# Designing a minibinder for the Hca operon transcriptional activator

The target is the Hca operon transcriptional activator from Rhodobacterales.

Target sequence: MDVRFVRTLLAAIDGGSLAAAARGQAITPAAAAQRVGALEAQLRVPLLVRDGRRMAPTPECEVLLADLRQMVALEGGLSGRLAQDRLSGTLRLGAISTALGDYGAKLVQHLGAEAPDVALSLMPGSSAQLYEQFEAGHLDAALLVEPPFPLPKTMQFDLLEQQAIGWVRQPAAAADLPLLLYSRTAWGGVTCWEALAAHVGRAQVLCEMDAVEILAQMVADGLGQAVLPRWGGLRRHHPMLTFSPISGAVRQVGVLTWRRAHSSPLMQLLFAALTRGRGAYSISGLT

Starting binder: MKTYEFEIDGKKFTVELEKNKLKIIGDKSVKNKEAYEKSLEVLKKFGLPPHLYPNLADQIAAIFLVKRNATISVDEKGNITIKFS

Predicted structure:
């Protein structure tokens, strides 16, 4: 299987056309089509289909996407390994905004010190959006809330922390301030709503959003009160806000990865950065 | 392209700003406290309110602490790429 042809296939999917792939790789559209056709012949399945005005992966291609993206990523890093201690390539990381705040700086410091030839690509998003991007093969890993469904056996979720859930208020705030809701459609927001619903009386809901940091800022501005997870940014950016935990309510944040990717140099680098100064959950058990 | 020069803990830094790129050049191994304060100033000059983008401020501050030059790119979807040099 020719990795150059896999790159052409992935570029056509990401750009929505063979012409876009051809432009990005300085080849003709006919050559791009021949590359994809060679892969289809080798695998004996169709890989691209026209979906309206765009090229899209077939169901067969979707099964393979994560593997194909990993092949390209591994090939792109080989020359860095021959430079001995110089790991290279791109680490594609999705993160919910609270995890980006808690872990992003640690990762930047670790990469700059230990693997400066690795580029860091950060995609912010909701846990659901990041899961979709990861499943589609656009990410090497995602920092997100624990998925509320059983994972495919090809995926692994490693817990980084459990965050207490509780009331976030200004000191001496009136008990009847409006509620600021962490969205009930967000994976972490459902847990906060369930904790809140046992205590909801007559307070009005002012807004609902999937933006924990913005909600905390609105509490700090005196606009209301919220039930939120206790992420590191709460204390770091809002030291004056009070936090009153709700018994038994937690948000679980961790790392979503491909199970077979744990031995890759990029994933070892990621896990080292995320677990600095503590042991890695189940990660060392996979060696 | 706009260019800003400043010092953190006696170490010289240059920041080059374009539409979607921020390049950081200078001495490294500075103290964390001053690095964060300067990251907030850089965000203001980049045209991003620091109180709405604290995660980016933390990441810029981390670059000031590292013995490497770096480029930060932000695309139209808000994705961030950090590349050391």
């Amino acid at each position: 299987m020719d990795v150059r042809f896999v790159r052409t296939l992935l570029a056509a999917i990401d750009g929505g056309s063979l012409a876009a792939a051809a432009r990005g790789q300085a080849i003709t559209p006919a050559a791009a089509a021949q590359r994809v056709g060679a892969l289809e012949a080798q695998l004996r399945v169709p890989l691209l289909v026209r979906d309206g005005r765009r090229m899209a992966p077939t169901p067969e291609c979707e099964v393979l996407l994560a593997d194909l993206r990993q092949m390209v990523a591994l090939e792109g890093g080989l020359s860095g390994r021959l430079a001995q201690d110089r790991l290279s390539g791109t680490l594609r990381l999705g993160a919910i905004s609270t995890a980006l705040g808690d872990y992003g700086a640690k990762l930047v410091q670790h990469l700059g010190a230990e693997a400066p030839d690795v580029a860091l690509s950060l995609m912010p998003g909701s846990s659901a959006q990041l899961y979709e991007q990861f499943e589609a093969g656009h990410l090497d890993a995602a920092l997100l809330v624990e998925p509320p469904f059983p994972l495919p056996k090809t995926m692994q979720f490693d817990l980084l922390e459990q965050q207490a859930i509780g009331w976030v208020r200004q000191p001496a705030a009136a008990a009847d301030l409006p509620l600021l809701l962490y969205s009930r459609t967000a994976w972490g927001g459902v847990t906060c709503w369930e904790a809140l619903a046992a205590h909801v009386g007559r307070a009005q809901v002012l807004c609902e959003m999937d933006a924990v940091e913005i909600l905390a800022q609105m509490v700090a501005d005196g606009l209301g009160q919220a039930v939120l997870p206790r992420w590191g940014g709460l204390r770091r950016h809002h030291p004056m806000l009070t936090f009153s935990p709700i018994s038994g309510a937690v948000r679980q944040v961790g790392v979503l990865t491909w199970r077979r990717a744990h031995s890759s140099p990029l994933m070892q680098l990621l896990f080292a950065a995320l677990t600095r100064g503590r042991g890695a959950y189940s990660i060392s058990g996979l060696t | 392209m706009k260019t800003y020069e400043f010092e953190i803990d006696g170490k010289k830094f240059t920041v080059e700003l374009e539409k979607n790129k921020l390049k950081i050049i200078g001495d490294k191994s500075v103290k964390n406290k001053e690095a964060y304060e300067k990251s907030l100033e850089v965000l203001k000059k980049f045209g991003l309110p620091p109180h709405l983008y604290p995660n980016l401020a933390d990441q810029i501050a981390a670059i000031f602490l590292v013995k490497r030059n770096a480029t930060i790119s932000v695309d139209e979807k808000g994705n961030i790429t950090i590349k050391f040099s």

Every structure and outcome described here is a prediction, with nothing measured in the laboratory.

## Helix 2 and strand 5

Problem 1. The starting binder is the parent until a variant outscores it. How does it fare with I63→F in helix 2, plus N79→I and F84→H in strand 5?

Solution. The variant scores far below the parent. Originally, I63 grazes target V108, N79 rests on target M123, and F84 nestles among target V108, L111, G112 and P116. Polar histidine may suit that nonpolar patch poorly, but the variant cannot be placed reliably, so its contacts are unknown.

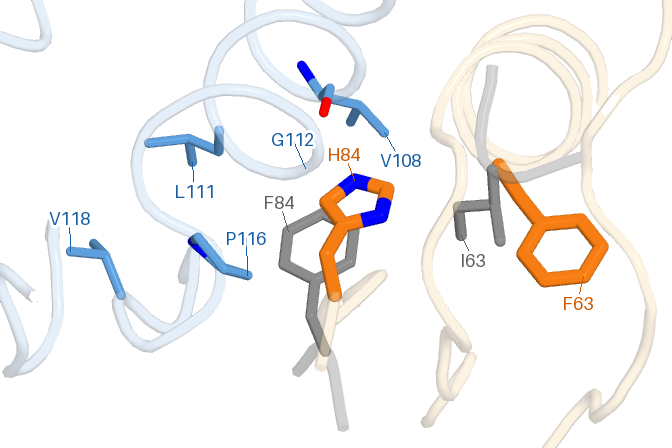
F84→H and I63→F are overlaid on the parent's pose, with old side chains gray, new ones orange, and target V108, L111, G112 and P116 blue. These views use one predicted model apiece and draw its polar contacts as dashes; some don't hold up in repeat predictions, and the text doesn't count them.

Problem 2. What follows from N55→E and D58→P in helix 2, with I82→V in strand 5?

Solution. This scores far below the parent, with no dependable binding position. In the parent, N55 hydrogen-bonds to the backbone of target S97 and G101, D58 forms a salt bridge with target R236, and I82 pairs backbones with target L120. Proline removes a charge and may distort the helix, though its effect is not isolated.

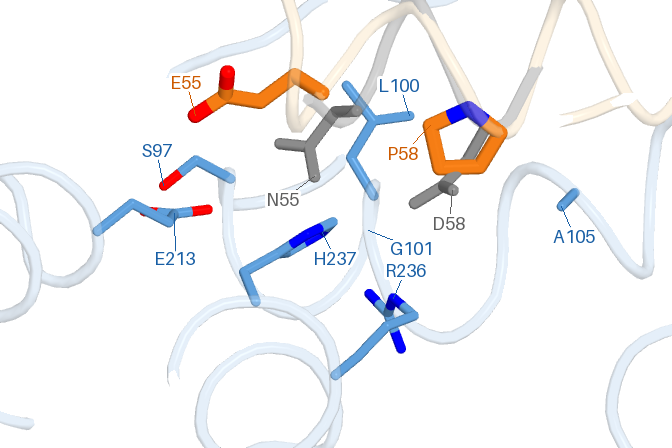
N55→E and D58→P appear on the parent's pose beside target S97, L100, G101 and R236.

Problem 3. How does N55→K do alongside N79→D and I80→T?

Solution. Together they score far below the parent and leave the pose uncertain. Charges replace neutral amides that faced target L100 and M123. Binder I80 bonds to target L122 through its backbone, which threonine could also do, so that contact offers no explanation.

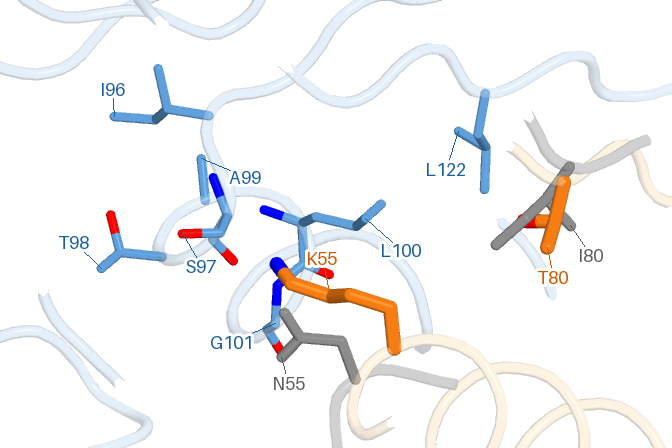
N55→K and I80→T are laid onto the parent's pose near target S97, L100, G101 and L122.

## The loop at 68 and strand 5

Problem 4. What happens with R68→Y and F84→L?

Solution. The pair scores far below the parent. Binder R68, in a loop, shares target G112 and P116 with binder F84. Leucine stays hydrophobic but may fill this site less well than a ring. No trustworthy pose is available to check that.

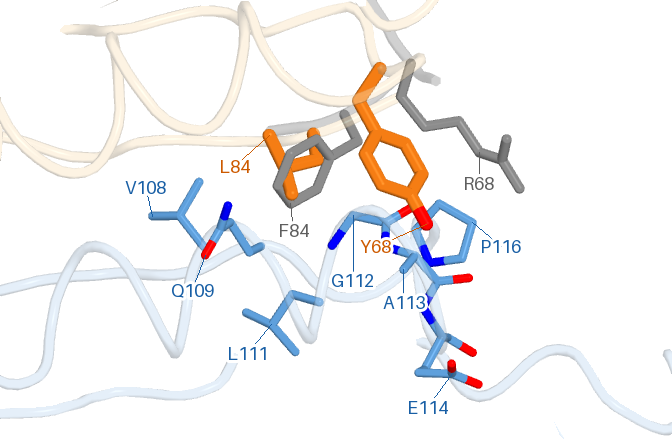
R68→Y and F84→L are drawn on the parent's pose with target V108, L111, G112 and P116.

Problem 5. Where do two tyrosines, A62→Y and F84→Y, leave the design?

Solution. It scores far below the parent, and its placement is unresolved. The small A62 on helix 2 lies against target A105 and V108, where a ring might crowd the interface. At binder position 84, burying a hydroxyl could also be costly.

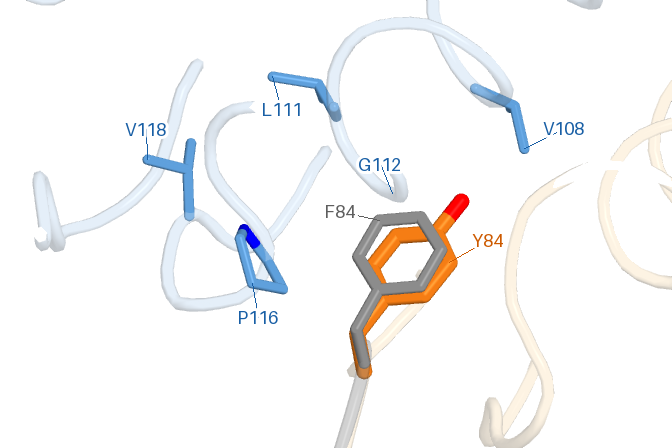
F84→Y is superimposed on the parent's pose among target V108, L111, P116 and V118.

Problem 6. What about R68→H, N79→W and T81→H?

Solution. These changes score far below the parent. Rings replace binder side chains that met target G112 and P116 (R68), met M123 (N79), or only brushed L120 and S121 (T81). Without a reliable model of the complex, the cause stays open.

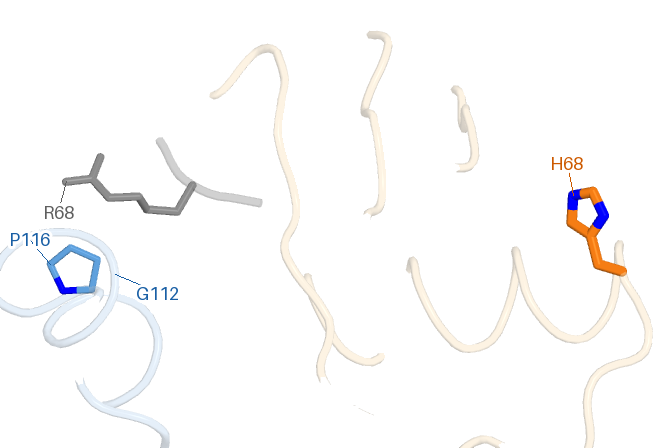
R68→H is set on the parent's pose beside target G112 and P116.

## Helix 1 and the wider interface

Problem 7. How do Y36→Q, Q59→I and F84→D compare with the parent?

Solution. They score far below it and give no convincing pose. In the parent, Y36 on helix 1 touches target H237, and Q59 on helix 2 touches target G104. Aspartate at 84 would bring a charge to the patch around target L111, a plausible penalty.

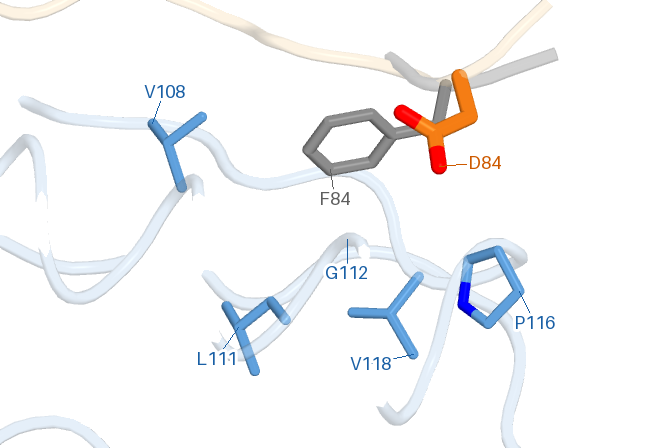
F84→D is shown with target V108, L111, G112 and P116.

Problem 8. What is the effect of D58→N, R68→A and T81→K?

Solution. The design scores far below the parent, with new contacts undetermined. Neutral asparagine cannot keep the salt bridge to target R236, and alanine has little reach toward target G112 and P116. Either loss, or the added lysine, could matter.

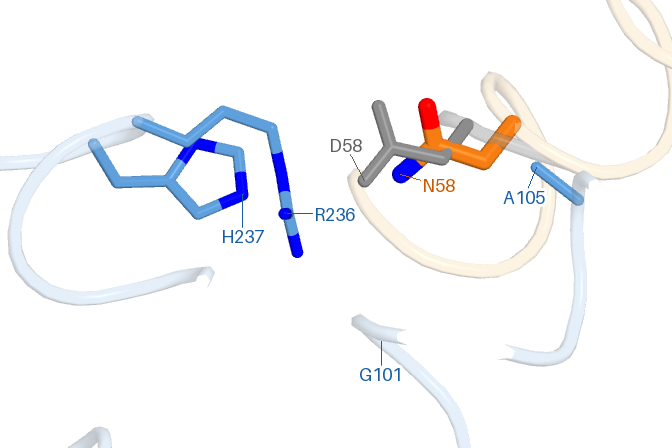
D58→N is overlaid on the parent's pose near target G101, A105, R236 and H237.

Problem 9. How does the binder respond to Y36→R and F84→M?

Solution. It scores far below the parent and finds no credible placement. Flexible chains replace the rings that met target H237 and the patch around V108. Every replacement of binder F84 so far accompanies a large drop, which suggests its ring matters, although it never changes alone.

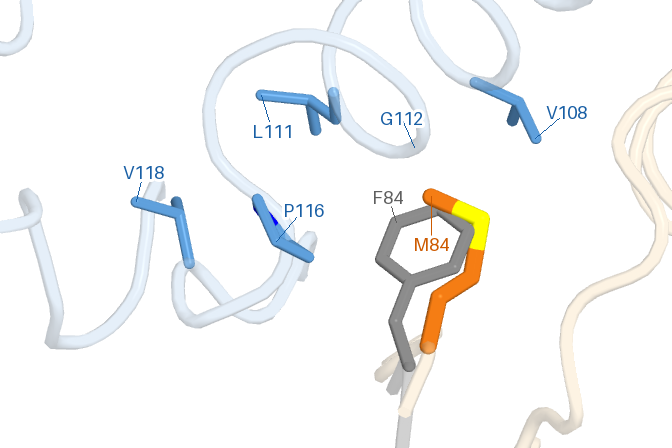
F84→M appears among target V108, L111, P116 and V118.

## Along helix 2

Problem 10. What comes of A62→L, V66→E and N79→F?

Solution. The combination scores far below the parent, and its pose is unreliable. Leucine adds bulk where A62 meets target A105 and V108, while glutamate adds charge where V66 meets target Q109 and G112. Either might unseat the helix, and the effect of phenylalanine beside target M123 cannot be separated.

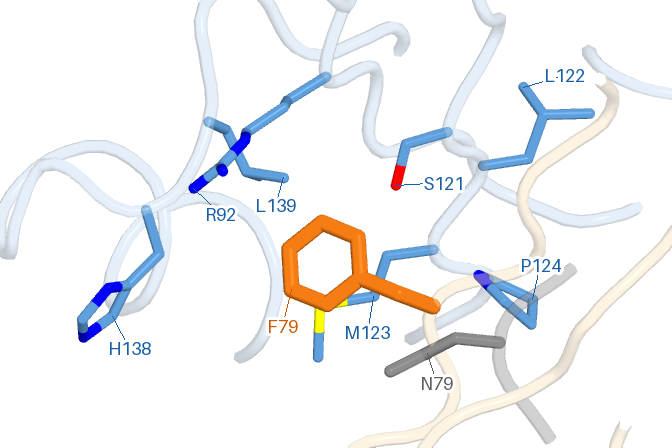
N79→F is shown with target R92, S121, M123 and P124.

Problem 11. Where do two phenylalanines, N55→F and Q59→F, leave the design?

Solution. It scores far above the parent, and both changes carry forward. F55 gives up asparagine's hydrogen bonds but lies against the same target residues, S97, L100 and G101. Where Q59 met only target G104, F59 also reaches L100, A105, V108 and L122. Binder A62 gains contact with target Q109.

Glycines leave room on a helix surface, so the rings probably raise predicted affinity by covering that space and the nonpolar side chains around it. The credit belongs to the pair.

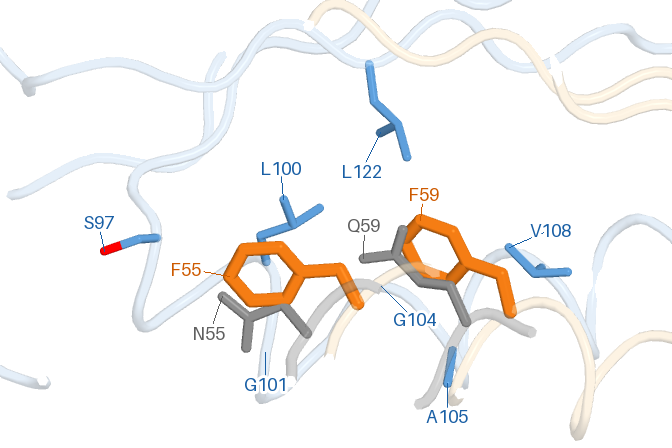
Q59→F and N55→F are shown with target S97, L100, G101, G104, A105, V108 and L122.

Problem 12. What do F55→Y, F59→Y and T81→K do to this parent?

Solution. The variant scores below it and is set aside. Y55 adds hydrogen bonds to target E213 and the S97 backbone, and Y59 adds one to the target L100 backbone. K81 only skims the target, as threonine did, while binder I82 loses its packing against target L120. The new bonds may not repay the cost of taking the hydroxyls out of water, though lysine could contribute.

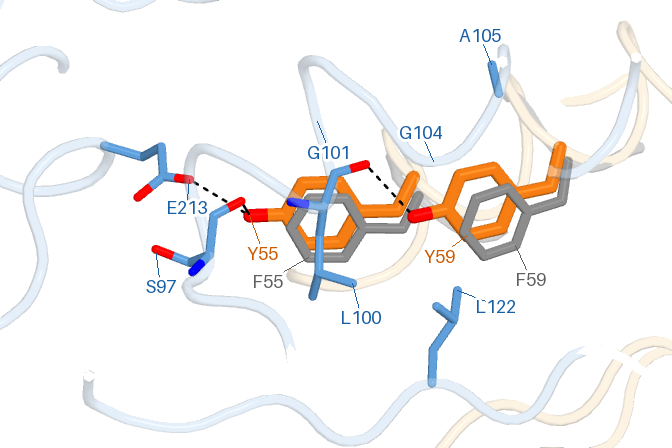
F59→Y and F55→Y appear beside target S97, L100, G104 and E213.

Problem 13. How do F6→Y in strand 1, with P50→G and A61→K in helix 2, fare?

Solution. They score above the parent, and all three are kept. Binder positions 6 and 50 make no lasting target contact before or after. K61 reaches target I283, which alanine did not, perhaps using the hydrocarbon part of its long chain. Binder V66 gains target A113, and I82 shifts its packing from target L120 to V108. The gain could come from these contacts or from effects within the binder's fold.

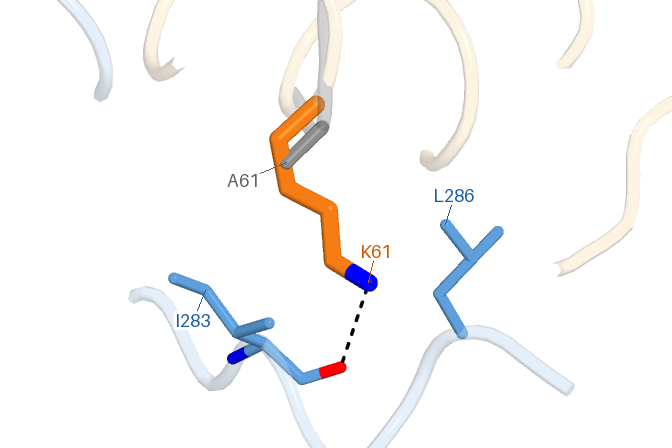
A61→K is shown with target I283 and L286.

## The middle of strand 5, with helix 2

Problem 14. What happens with K61→F and I82→Y?

Solution. The pair scores far below the parent and cannot be positioned with confidence. In the parent, K61 touches target I283, while I82 meets target V108 and bonds to the L120 backbone. Tyrosine may be too large to fit while the strands stay paired.

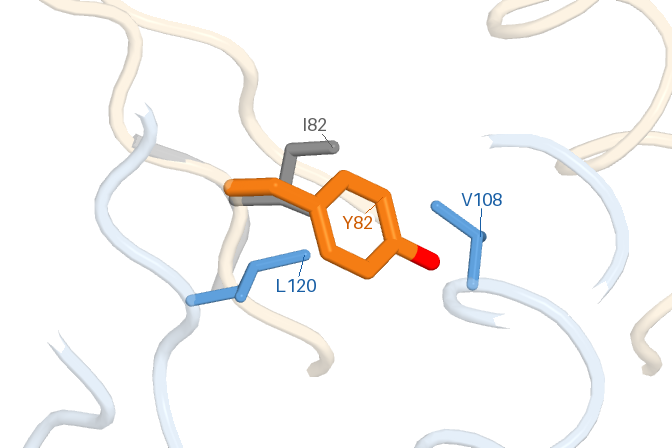
I82→Y appears with target V108 and L120.

Problem 15. How does I82→Y do when combined with N32→L and K83→M?

Solution. This too scores far below the parent, with an uncertain pose. Before the change, loop residue N32 hardly reaches target T287, and K83 rests on target A119. Tyrosine at 82 is common to this step and the previous one, which strengthens the suspicion against it without proving it.

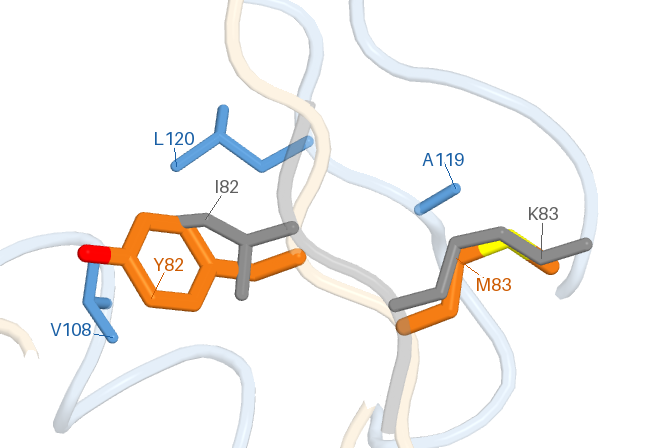
I82→Y and K83→M are laid onto the parent's pose beside target V108, A119 and L120.

Problem 16. What if K61→F is paired with I82→M?

Solution. The result scores far below the parent. F61 keeps target I283 and adds Y281. M82 keeps target V108 and the backbone bond to L120, and now also packs against L120. However, binder F59 loses target A105, and binder V66 loses target A113. Helix 2 may sit less well, but the contacts do not readily explain so large a drop.

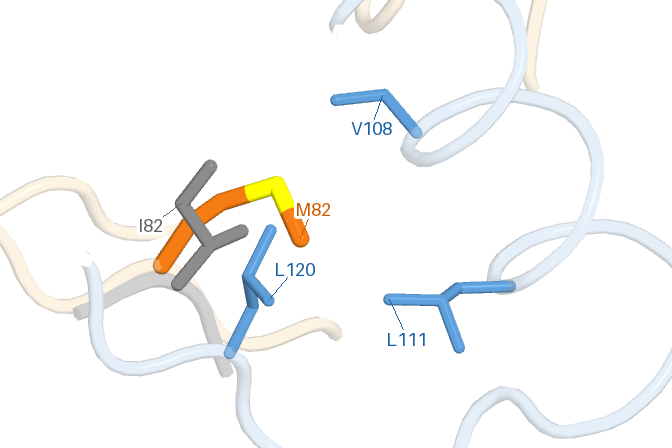
I82→M is drawn with target V108, L111 and L120.

Problem 17. What follows from D58→R, V66→G and T81→N?

Solution. These score far below the parent, which stays. In this parent D58 merely brushes target A105. R58 bonds to the target G101 backbone but brings its positive charge against target R236. G66 gives up valine's contacts with target Q109, G112 and A113, and binder A62 loses target A105. N81 gains a hydrogen bond to target S121, and I82 regains packing against target L120. Repulsion and lost helix packing probably outweigh those gains.

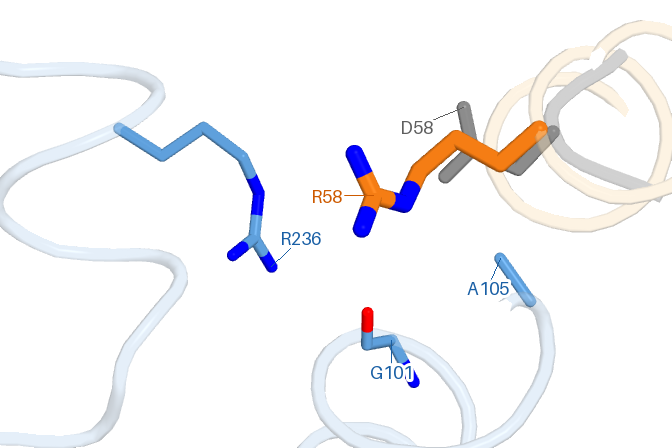
D58→R is shown beside target G101, A105 and R236.

## The whole interface

The best design comes from step 13 and scores far above the start. It carries F6→Y, P50→G, N55→F, Q59→F and A61→K, and its interface is predicted with confidence.

Final binder: MKTYEYEIDGKKFTVELEKNKLKIIGDKSVKNKEAYEKSLEVLKKFGLPGHLYPFLADFIKAIFLVKRNATISVDEKGNITIKFS

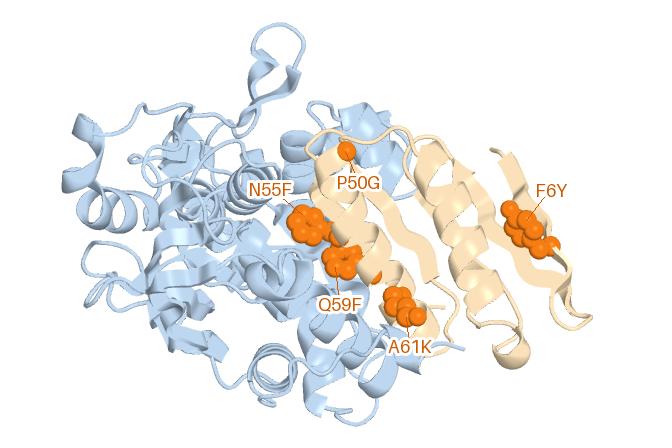
The final complex shows the target in pale blue and the binder in pale orange, with side chains that differ from the start as orange spheres.

The predictions favor a binder that covers the target's helical surface from S97 to A113 with nonpolar side chains: phenylalanines at 55 and 59, a small alanine at 62 and valine at 66. Binder R68 and F84 continue that cover to target P116. On the flank, binder K61 meets target I283, while binder Y36, F64 and L65 meet target L286.

They also favor keeping strand 5 paired with the target, through backbone bonds from binder I80 and I82 to target L122 and L120. No variant that replaces I82 or F84 matches its parent.

Because every step combines changes, the warnings are inferences. The predictions lean against charges at binder position 55, hydroxyls on the rings at 55 and 59, proline or arginine at 58, bulk at 62, glycine or glutamate at 66, and larger side chains at 82. Here they favor a close nonpolar fit over extra side-chain hydrogen bonds.